# Editing an antibody Fv against a Veillonella head decoration protein

The target is the head decoration protein from Veillonella.

Target sequence: MAKYFNESELSYKTLLAGTQQPVVTDVVKITPGEYVLGTLLANDGSGNFAPVASADSALGAVLLQDTTADDKKVLVAYTGEFLISGVICSDKKGPSDALVEAAKSVNIYFRKQSNKEVK

Starting Fv, numbered sequentially along each chain: VH: EVQLLESGGGLVQPGGSLRLSCAASGFTFETKSMSWVRQAPGKGLEWVSSISGILGDTYYADSVKGRFTISRDNSKNTLYLQMNSLRAEDTAVYYCARLDGAPSPRRNNDPVWGQGTTVTVSS VL: QAVLTQPASLSASPGASASLTCTLRSGISVGSKYIYWYQQKPGSPPQYLLRYKSDSDKQQGSGVPSRFSGSKDASANAGILLISGLQSEDEADYYCMISHDGSRVFGGGTKLTVL

The two are predicted to dock like this:
Amino acid sequence: MAKYFNESELSYKTLLAGTQQPVVTDVVKITPGEYVLGTLLANDGSGNFAPVASADSALGAVLLQDTTADDKKVLVAYTGEFLISGVICSDKKGPSDALVEAAKSVNIYFRKQSNKEVK
Amino acid sequence: EVQLLESGGGLVQPGGSLRLSCAASGFTFETKSMSWVRQAPGKGLEWVSSISGILGDTYYADSVKGRFTISRDNSKNTLYLQMNSLRAEDTAVYYCARLDGAPSPRRNNDPVWGQGTTVTVSS
Amino acid sequence: QAVLTQPASLSASPGASASLTCTLRSGISVGSKYIYWYQQKPGSPPQYLLRYKSDSDKQQGSGVPSRFSGSKDASANAGILLISGLQSEDEADYYCMISHDGSRVFGGGTKLTVL
Repeated sequence: MAKYFNESELSYKTLLAGTQQPVVTDVVKITPGEYVLGTLLANDGSGNFAPVASADSALGAVLLQDTTADDKKVLVAYTGEFLISGVICSDKKGPSDALVEAAKSVNIYFRKQSNKEVK
Repeated sequence: EVQLLESGGGLVQPGGSLRLSCAASGFTFETKSMSWVRQAPGKGLEWVSSISGILGDTYYADSVKGRFTISRDNSKNTLYLQMNSLRAEDTAVYYCARLDGAPSPRRNNDPVWGQGTTVTVSS
Repeated sequence: QAVLTQPASLSASPGASASLTCTLRSGISVGSKYIYWYQQKPGSPPQYLLRYKSDSDKQQGSGVPSRFSGSKDASANAGILLISGLQSEDEADYYCMISHDGSRVFGGGTKLTVL
């Protein structure tokens, strides 16, 4: 049975779709802005992470917190398994198929349902 | 729904201490920046302190720096303000607030305020 | 040298429009800031109205009537709250807020009277 993610419980723990891929976290610099938990990010070439658009061809992290415009350092996941319904791009859309494929090369995997429903 | 409920206000002498609490419910507390804002009688809003979500970075207005300490207990969904060395000018209604943050297409992340708790510092 | 300056009072007639300004201190550009607006009626806590950074990055509070809107005047370095079709229930205090260097800063507030 597919398990549907409840948006009212969206935290970084509930963003995770499973445990078969390790979640490697870090505190990184972020381009100033108001972003939500689950925003997909890439290094912007200046040492800061910034949100990616749904049609972009690369990413490097998943944001694990909400931000205010003054947050300069934020918690991210470099790797892991995430619910596709819990992530978002800068254009307010989910990732394109191309972005989903690009994510695999950095050990970021998007799932339609949580594989932790087994236990 | 989203609710912020302050407690711990009261009458205290100058130089005294109080600890304010704010119980949060209806949203994912640990990921949100939280703030204390006060309003003296007949006056405008004055930001007092904020604490970031997961990372817990703290910020203070110059008027309270060194005397007040903001903290949070994410396991209890509770925000605190420890107020030491209280002065008459600290007399105000103290609001717990989620003042700002990104809007969410999936959930209402609108700023929300509590009802306030009154602190009176008087001999 | 206040970080945010609002006029202390403003009066307007029912059905007219009110334009409430929030001017940032020199050295802080309005273009880079999210301007938050709050309404406060006597005896009540403030309530969120809207936030505005740009036409592509703005948000109306849940249940806030569309006659409330936000904008910016870059030449005046100011955020603007426009209230059209003024009604008697719009009589209140209005505060702007920004986040700056980790702090939050409120304007002094504008008392809007609808006469």

Every structure and binding outcome here is predicted, not measured.

## 1. Light-chain H100W + R104S

How does light-chain H100W + R104S affect the bound state?

It is predicted to be greatly destabilised, so the starting Fv remains the reference, the best design so far. Light-chain His100 hydrogen-bonds through its backbone to target Asp70, while light-chain Arg104 only grazes target Thr68. The edited Fv cannot be placed reliably, leaving the cause open.

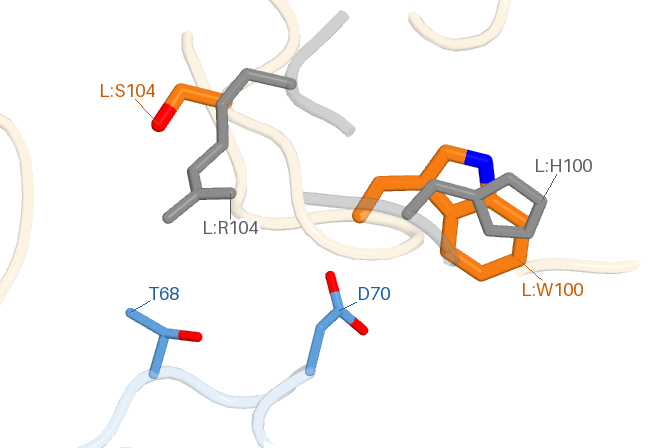
Light-chain H100W + R104S, with old side chains gray, new ones orange, and target Thr68 and Asp70 blue. Only one of the repeated predictions is pictured each time, with dashes for its possible hydrogen bonds; the text follows the consensus of the predictions, so the two can differ.

## 2. Heavy-chain T31K + light-chain Y34H

If we make heavy-chain T31K + light-chain Y34H, do we lose affinity?

Yes, predicted affinity falls sharply. Heavy-chain Thr31 just brushes target Asp66, whereas light-chain Tyr34 rests against target Glu34 and Ala69. Lysine near an aspartate could form a salt bridge, but no dependable complex emerges to show one.

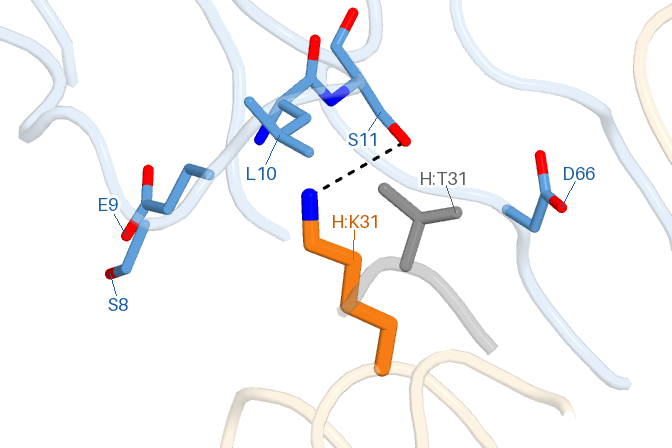
Heavy-chain T31K near target Leu10, Ser11 and Asp66.

## 3. Light-chain Y34H + D101H

Would light-chain Y34H + D101H bind better or worse than the reference?

Worse, the prediction says, and its placement is uncertain. Light-chain Asp101 bonds to target Asp70 through its backbone, which histidine could also supply. Suspicion therefore falls on losing the packing of light-chain Tyr34 again, although that edit is never tested alone.

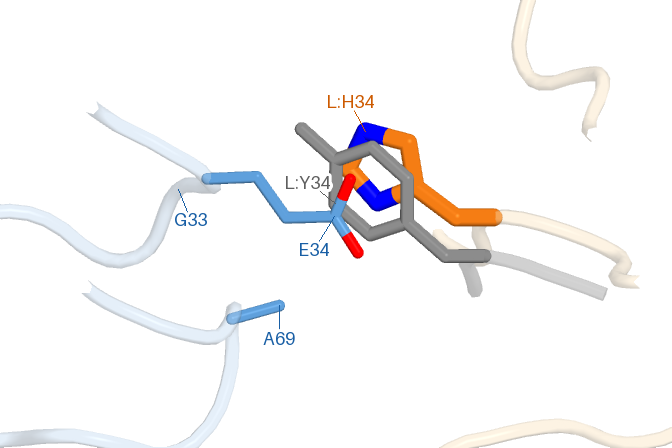
Light-chain Y34H beside target Gly33, Glu34 and Ala69.

## 4. Heavy-chain L55Y + light-chain S99R

Would heavy-chain L55Y + light-chain S99R make the binder better?

Probably not; predicted binding is worse. Heavy-chain Tyr55 keeps leucine's contacts with target Val27 and Val74 and adds Lys73. Light-chain Arg99 turns serine's hydrogen bond with target Asp70 into a salt bridge. However, heavy-chain Thr28, Lys32 and Ile54 lose packing against target Ser11, Asp66 and Tyr12 respectively, which may outweigh the gains.

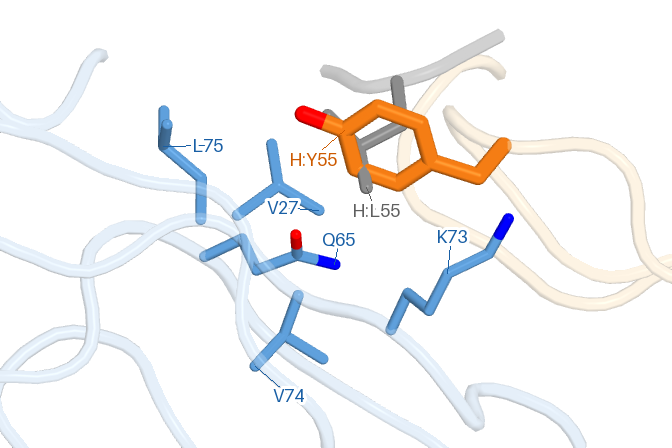
Heavy-chain L55Y with target Val27, Lys73 and Val74.

## 5. Heavy-chain S33I + light-chain R51Y

What does heavy-chain S33I + light-chain R51Y do to the bound state?

The modelled complex is strongly destabilised, with no trustworthy arrangement. Heavy-chain Ser33 hardly meets target Thr68, but light-chain Arg51, a framework residue, forms a salt bridge with target Glu34. Tyrosine cannot supply that charge, a plausible cost, though the isoleucine may also contribute.

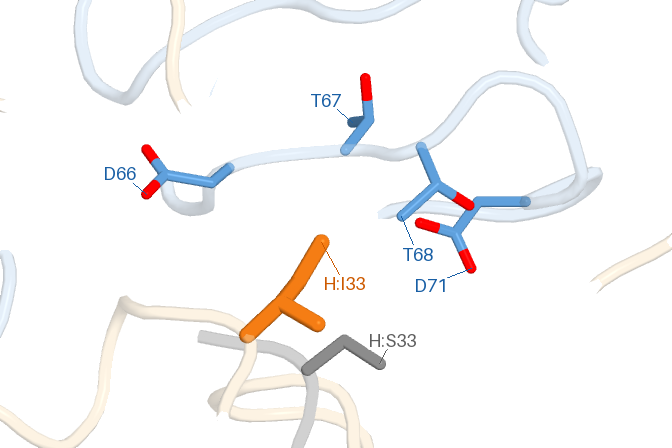
Heavy-chain S33I near target Asp66, Thr67 and Thr68.

## 6. Heavy-chain S33H + A102P

Do we lose affinity with heavy-chain S33H + A102P?

No, we are predicted to gain it, and both edits enter the reference. Heavy-chain His33 packs against target Thr68, which serine scarcely reaches. In CDR-H3, Pro102 retains alanine's contacts with target Glu34, Tyr35 and Val36 and adds Asp66. Light-chain Arg104 also gains a hydrogen bond to target Thr68. Fuller packing and a stiffer loop could both help.

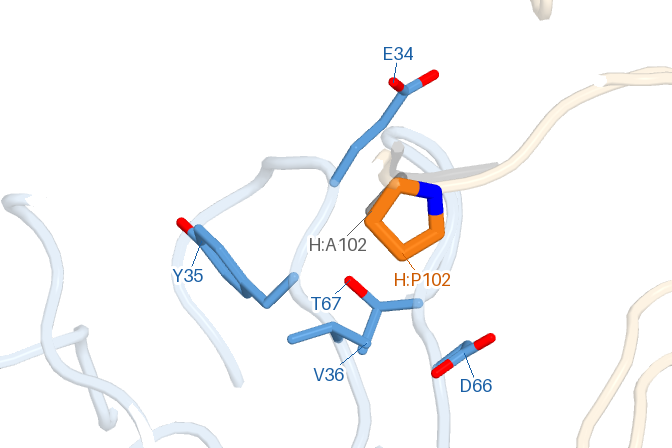
Heavy-chain A102P with target Glu34, Tyr35, Val36 and Asp66.

## 7. Heavy-chain I54M + P103A

Would heavy-chain I54M + P103A bind better or worse than the reference?

Neither; predicted binding is about the same, and the reference stays. In CDR-H2, Ile54 contacts target Leu75, while the longer methionine also reaches target Ser11, Tyr12 and Gln65. Heavy-chain position 103 skims target Val36 as either residue. The contacts do not explain why wider packing brings no gain.

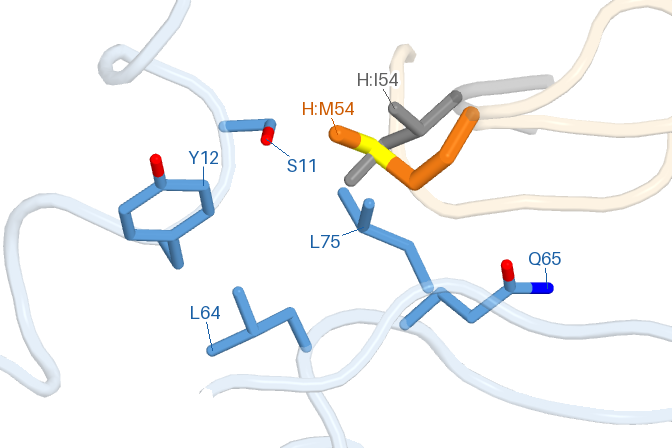
Heavy-chain I54M among target Ser11, Tyr12, Gln65 and Leu75.

## 8. Heavy-chain R106G + light-chain Y34F

Would heavy-chain R106G + light-chain Y34F improve the binder?

Probably not; it is predicted to be far worse. Heavy-chain Arg106 hydrogen-bonds to the backbone of target Leu37 and Gly86, whereas glycine makes no lasting contact. Light-chain Phe34, lacking tyrosine's hydroxyl, still touches target Glu34 but loses the bond to its backbone and the packing against target Gly33 and Ala69. Both edits remove hydrogen-bond donors, and either could account for the drop.

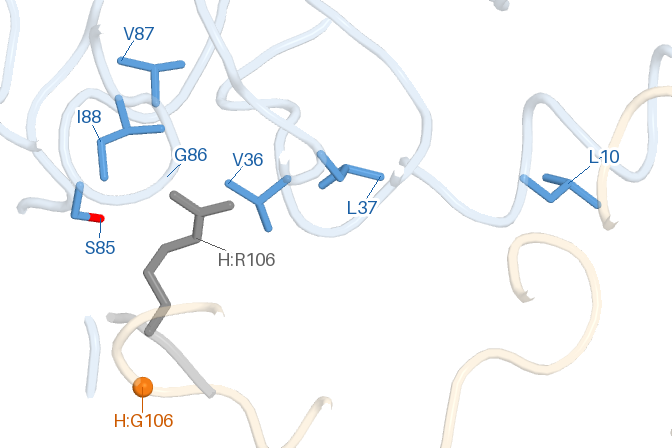
Heavy-chain R106G near target Leu37, Ser85 and Gly86.

## 9. Heavy-chain K32R + P102Y

How would you characterise the impact of heavy-chain K32R + P102Y on the bound state?

It is predicted to be severely destabilised. Heavy-chain Lys32 forms a salt bridge with target Asp66, which heavy-chain Pro102 also touches. Arginine keeps the charge but changes shape, and tyrosine is much larger than proline. Crowding is plausible, but there is no reliable structure to check.

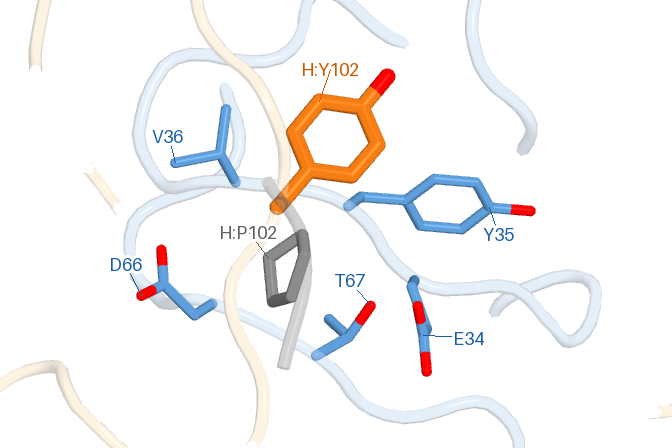
Heavy-chain P102Y with target Glu34, Tyr35, Val36 and Asp66.

## 10. Heavy-chain R106M + light-chain R104T

If we make heavy-chain R106M + light-chain R104T, does affinity fall?

Yes, computed affinity falls steeply, and the Fv finds no convincing position. Methionine cannot reproduce the hydrogen bonds from heavy-chain Arg106 to the target backbone. Threonine may be too short to replace the bond from light-chain Arg104 to target Thr68. Long polar side chains seem useful at one or both sites.

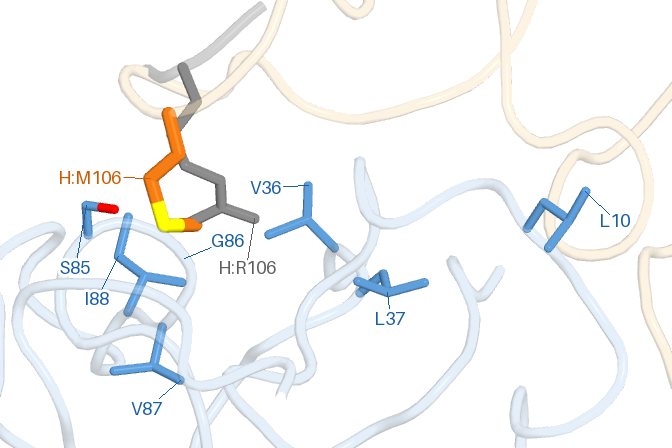
Heavy-chain R106M near target Leu37, Ser85 and Gly86.

## 11. Heavy-chain P102A + light-chain R51H

Would heavy-chain P102A + light-chain R51H bind better or worse?

It is expected to bind worse than the reference. Returning to heavy-chain Ala102 gives up contact with target Asp66. Light-chain His51, shorter than arginine and mostly neutral, loses the salt bridge and scarcely reaches target Glu34. Either loss could matter.

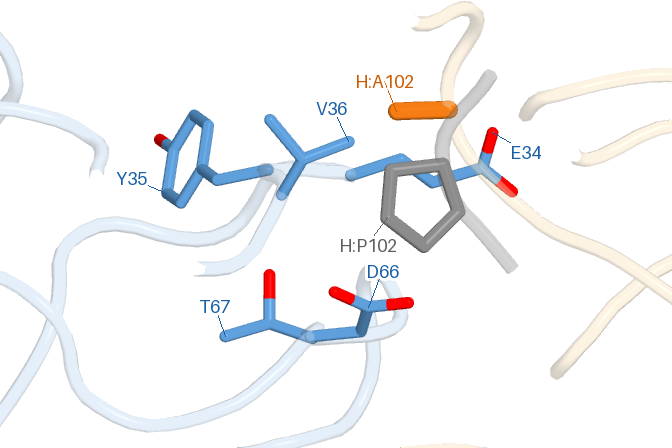
Heavy-chain P102A beside target Glu34, Val36 and Asp66.

## 12. Heavy-chain G53A + P103A

Would heavy-chain G53A + P103A make the binder better?

Probably, yes; predicted binding improves, and this design becomes the reference. Heavy-chain Ala53 lightly touches target Gln65 and Asp66, where glycine has no steady contact, and heavy-chain Ala103 skims target Val36 as proline does. Heavy-chain Thr31 gains a backbone-to-backbone hydrogen bond with target Asp66, while light-chain Ser99 loses its bond to target Asp70. With so little direct contact, the benefit may come from how the loops settle.

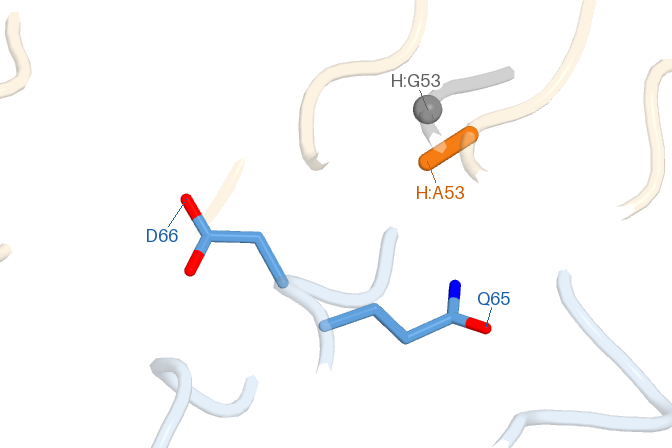
Heavy-chain G53A beside target Gln65 and Asp66.

## 13. Heavy-chain A53P + I54G

How does heavy-chain A53P + I54G affect the bound state?

Its predicted stability is essentially unaltered, so neither edit is kept. Heavy-chain Gly54 gives up isoleucine's packing against target Gln65 and Leu75, but heavy-chain Pro53 meets that glutamine more fully than alanine does. Heavy-chain His33 also gains contact with target Thr67 and a hydrogen bond to target Asp71. Gains and losses may cancel.

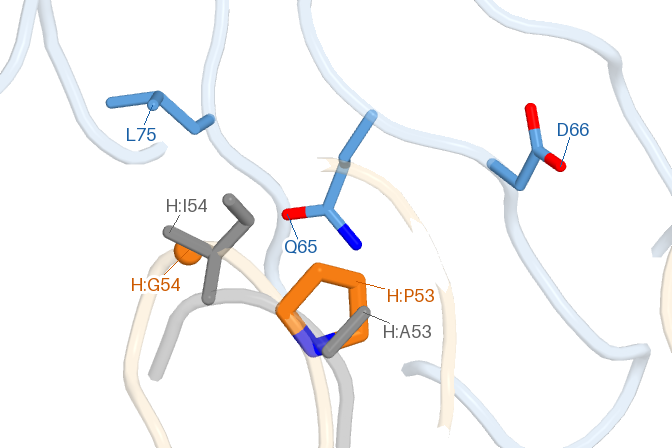
Heavy-chain A53P + I54G with target Gln65, Asp66 and Leu75.

## 14. Heavy-chain I54M + R107Y

Does heavy-chain I54M + R107Y cost us affinity?

No, predicted affinity rises, and both edits join the reference. Heavy-chain Met54 keeps contact with target Gln65 and Leu75 and adds Tyr12, while heavy-chain Ala53 settles against target Gln65. Heavy-chain Tyr107 exchanges arginine's packing against target Leu10 for a glancing contact with target Val36. Flexible methionine may suit this largely nonpolar patch, but design 7 includes it without a gain, so it cannot take sole credit.

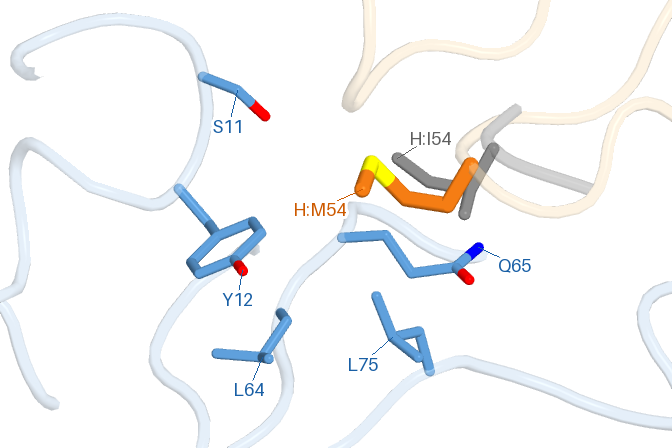
Heavy-chain I54M among target Tyr12, Gln65 and Leu75.

## 15. Heavy-chain A53W + L55D

Would heavy-chain A53W + L55D bind better or worse than the reference?

Far worse, by prediction. Heavy-chain Leu55 lies against target Val27, Lys73 and Val74, whereas aspartate holds no stable contact, probably because its charge suits the valines poorly. Heavy-chain Trp53 still meets target Gln65, but the Fv shifts, perhaps to accommodate its bulk, and heavy-chain Thr28 and Thr31 lose packing.

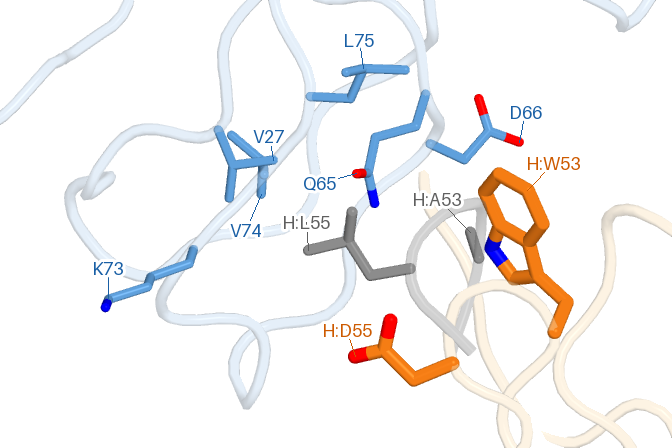
Heavy-chain A53W + L55D with target Val27, Gln65, Lys73 and Val74.

## 16. Heavy-chain M54G + P102A

Would heavy-chain M54G + P102A improve the binder?

Probably not; modelled binding is weaker. Heavy-chain Gly54 loses target Tyr12 and Leu75 and only brushes Gln65, while heavy-chain Ala102 again loses target Asp66. The same glycine is tolerated in design 13, so the difference may lie in that design's prolines at heavy-chain positions 53 and 102.

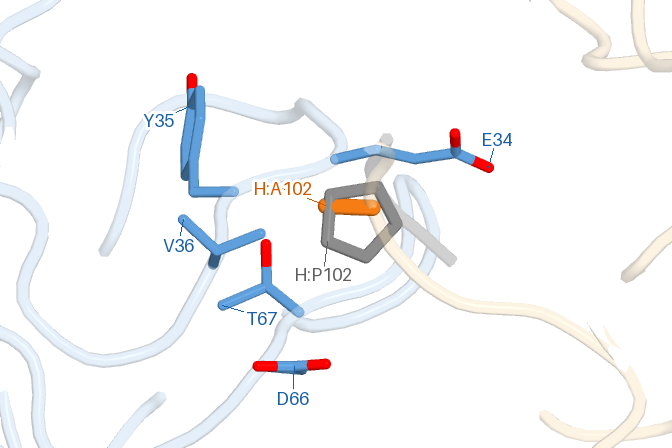
Heavy-chain P102A with target Glu34, Tyr35, Val36 and Asp66.

## 17. Heavy-chain K32R + P102H

What is the impact of heavy-chain K32R + P102H on the bound state?

It is predicted to be greatly destabilised, with no credible placement. As in design 9, larger residues replace heavy-chain Lys32 and Pro102 beside target Asp66, possibly disrupting the salt bridge and close packing. Both designs contain K32R, so the aromatic rings cannot be singled out.

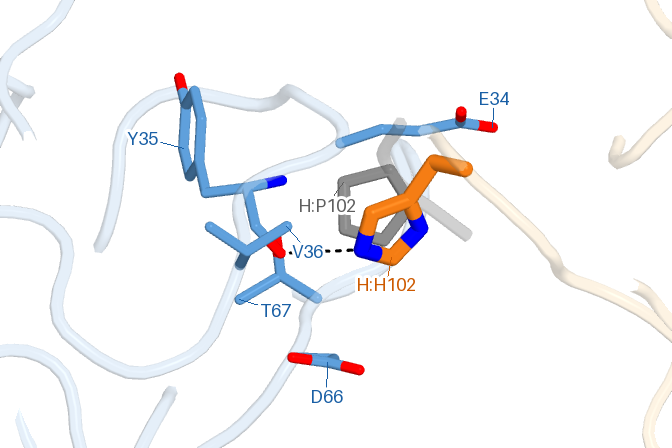
Heavy-chain P102H beside target Glu34, Tyr35, Val36 and Asp66.

## The final design and what this target wants

Design 14 is the overall best, predicted to bind far better than the start. It carries heavy-chain S33H + G53A + I54M + A102P + P103A + R107Y and an unchanged light chain.

Final sequence: VH: EVQLLESGGGLVQPGGSLRLSCAASGFTFETKHMSWVRQAPGKGLEWVSSISAMLGDTYYADSVKGRFTISRDNSKNTLYLQMNSLRAEDTAVYYCARLDGPASPRYNNDPVWGQGTTVTVSS VL: QAVLTQPASLSASPGASASLTCTLRSGISVGSKYIYWYQQKPGSPPQYLLRYKSDSDKQQGSGVPSRFSGSKDASANAGILLISGLQSEDEADYYCMISHDGSRVFGGGTKLTVL

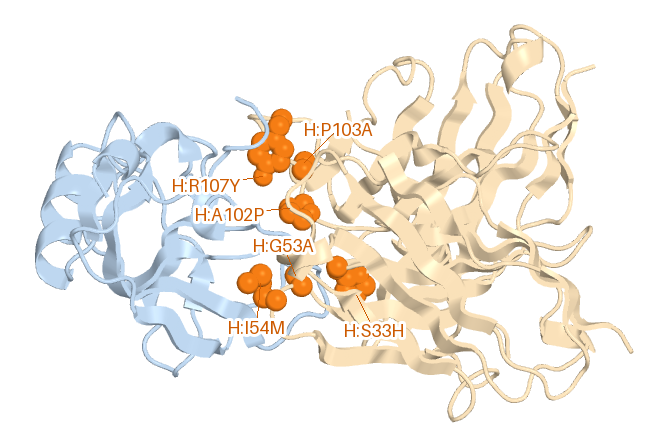
The final complex, with the target pale blue, the binder pale orange, and side chains that differ from the start as orange spheres.

Because the edits come in pairs, preferences at single positions are inferences. The predictions favor keeping partners for the target's acidic residues: heavy-chain Lys32 for Asp66; light-chain Tyr34, Tyr36 and Arg51 for Glu34; and light-chain Arg104 and the backbone of positions 100 to 102 for Asp70. They also favor a long hydrogen-bond donor, heavy-chain Arg106, which in the final complex reaches the backbone of target Ser85 and Val87.

For heavy-chain packing, they favor histidine at 33 against target Thr68, compact proline at 102 against target Glu34 to Val36 and Asp66, and a small residue at 53 beside target Gln65. Nonpolar Met54 and Leu55 in CDR-H2 cover target Tyr12, Val27, Val74 and Leu75, although glycine at 54 is tolerated alongside proline at 53.

The predictions argue against bulky rings at heavy-chain 53 or 102, an acid at heavy-chain 55, and removing the polar groups of light-chain Tyr34, light-chain Arg51 or heavy-chain Arg106.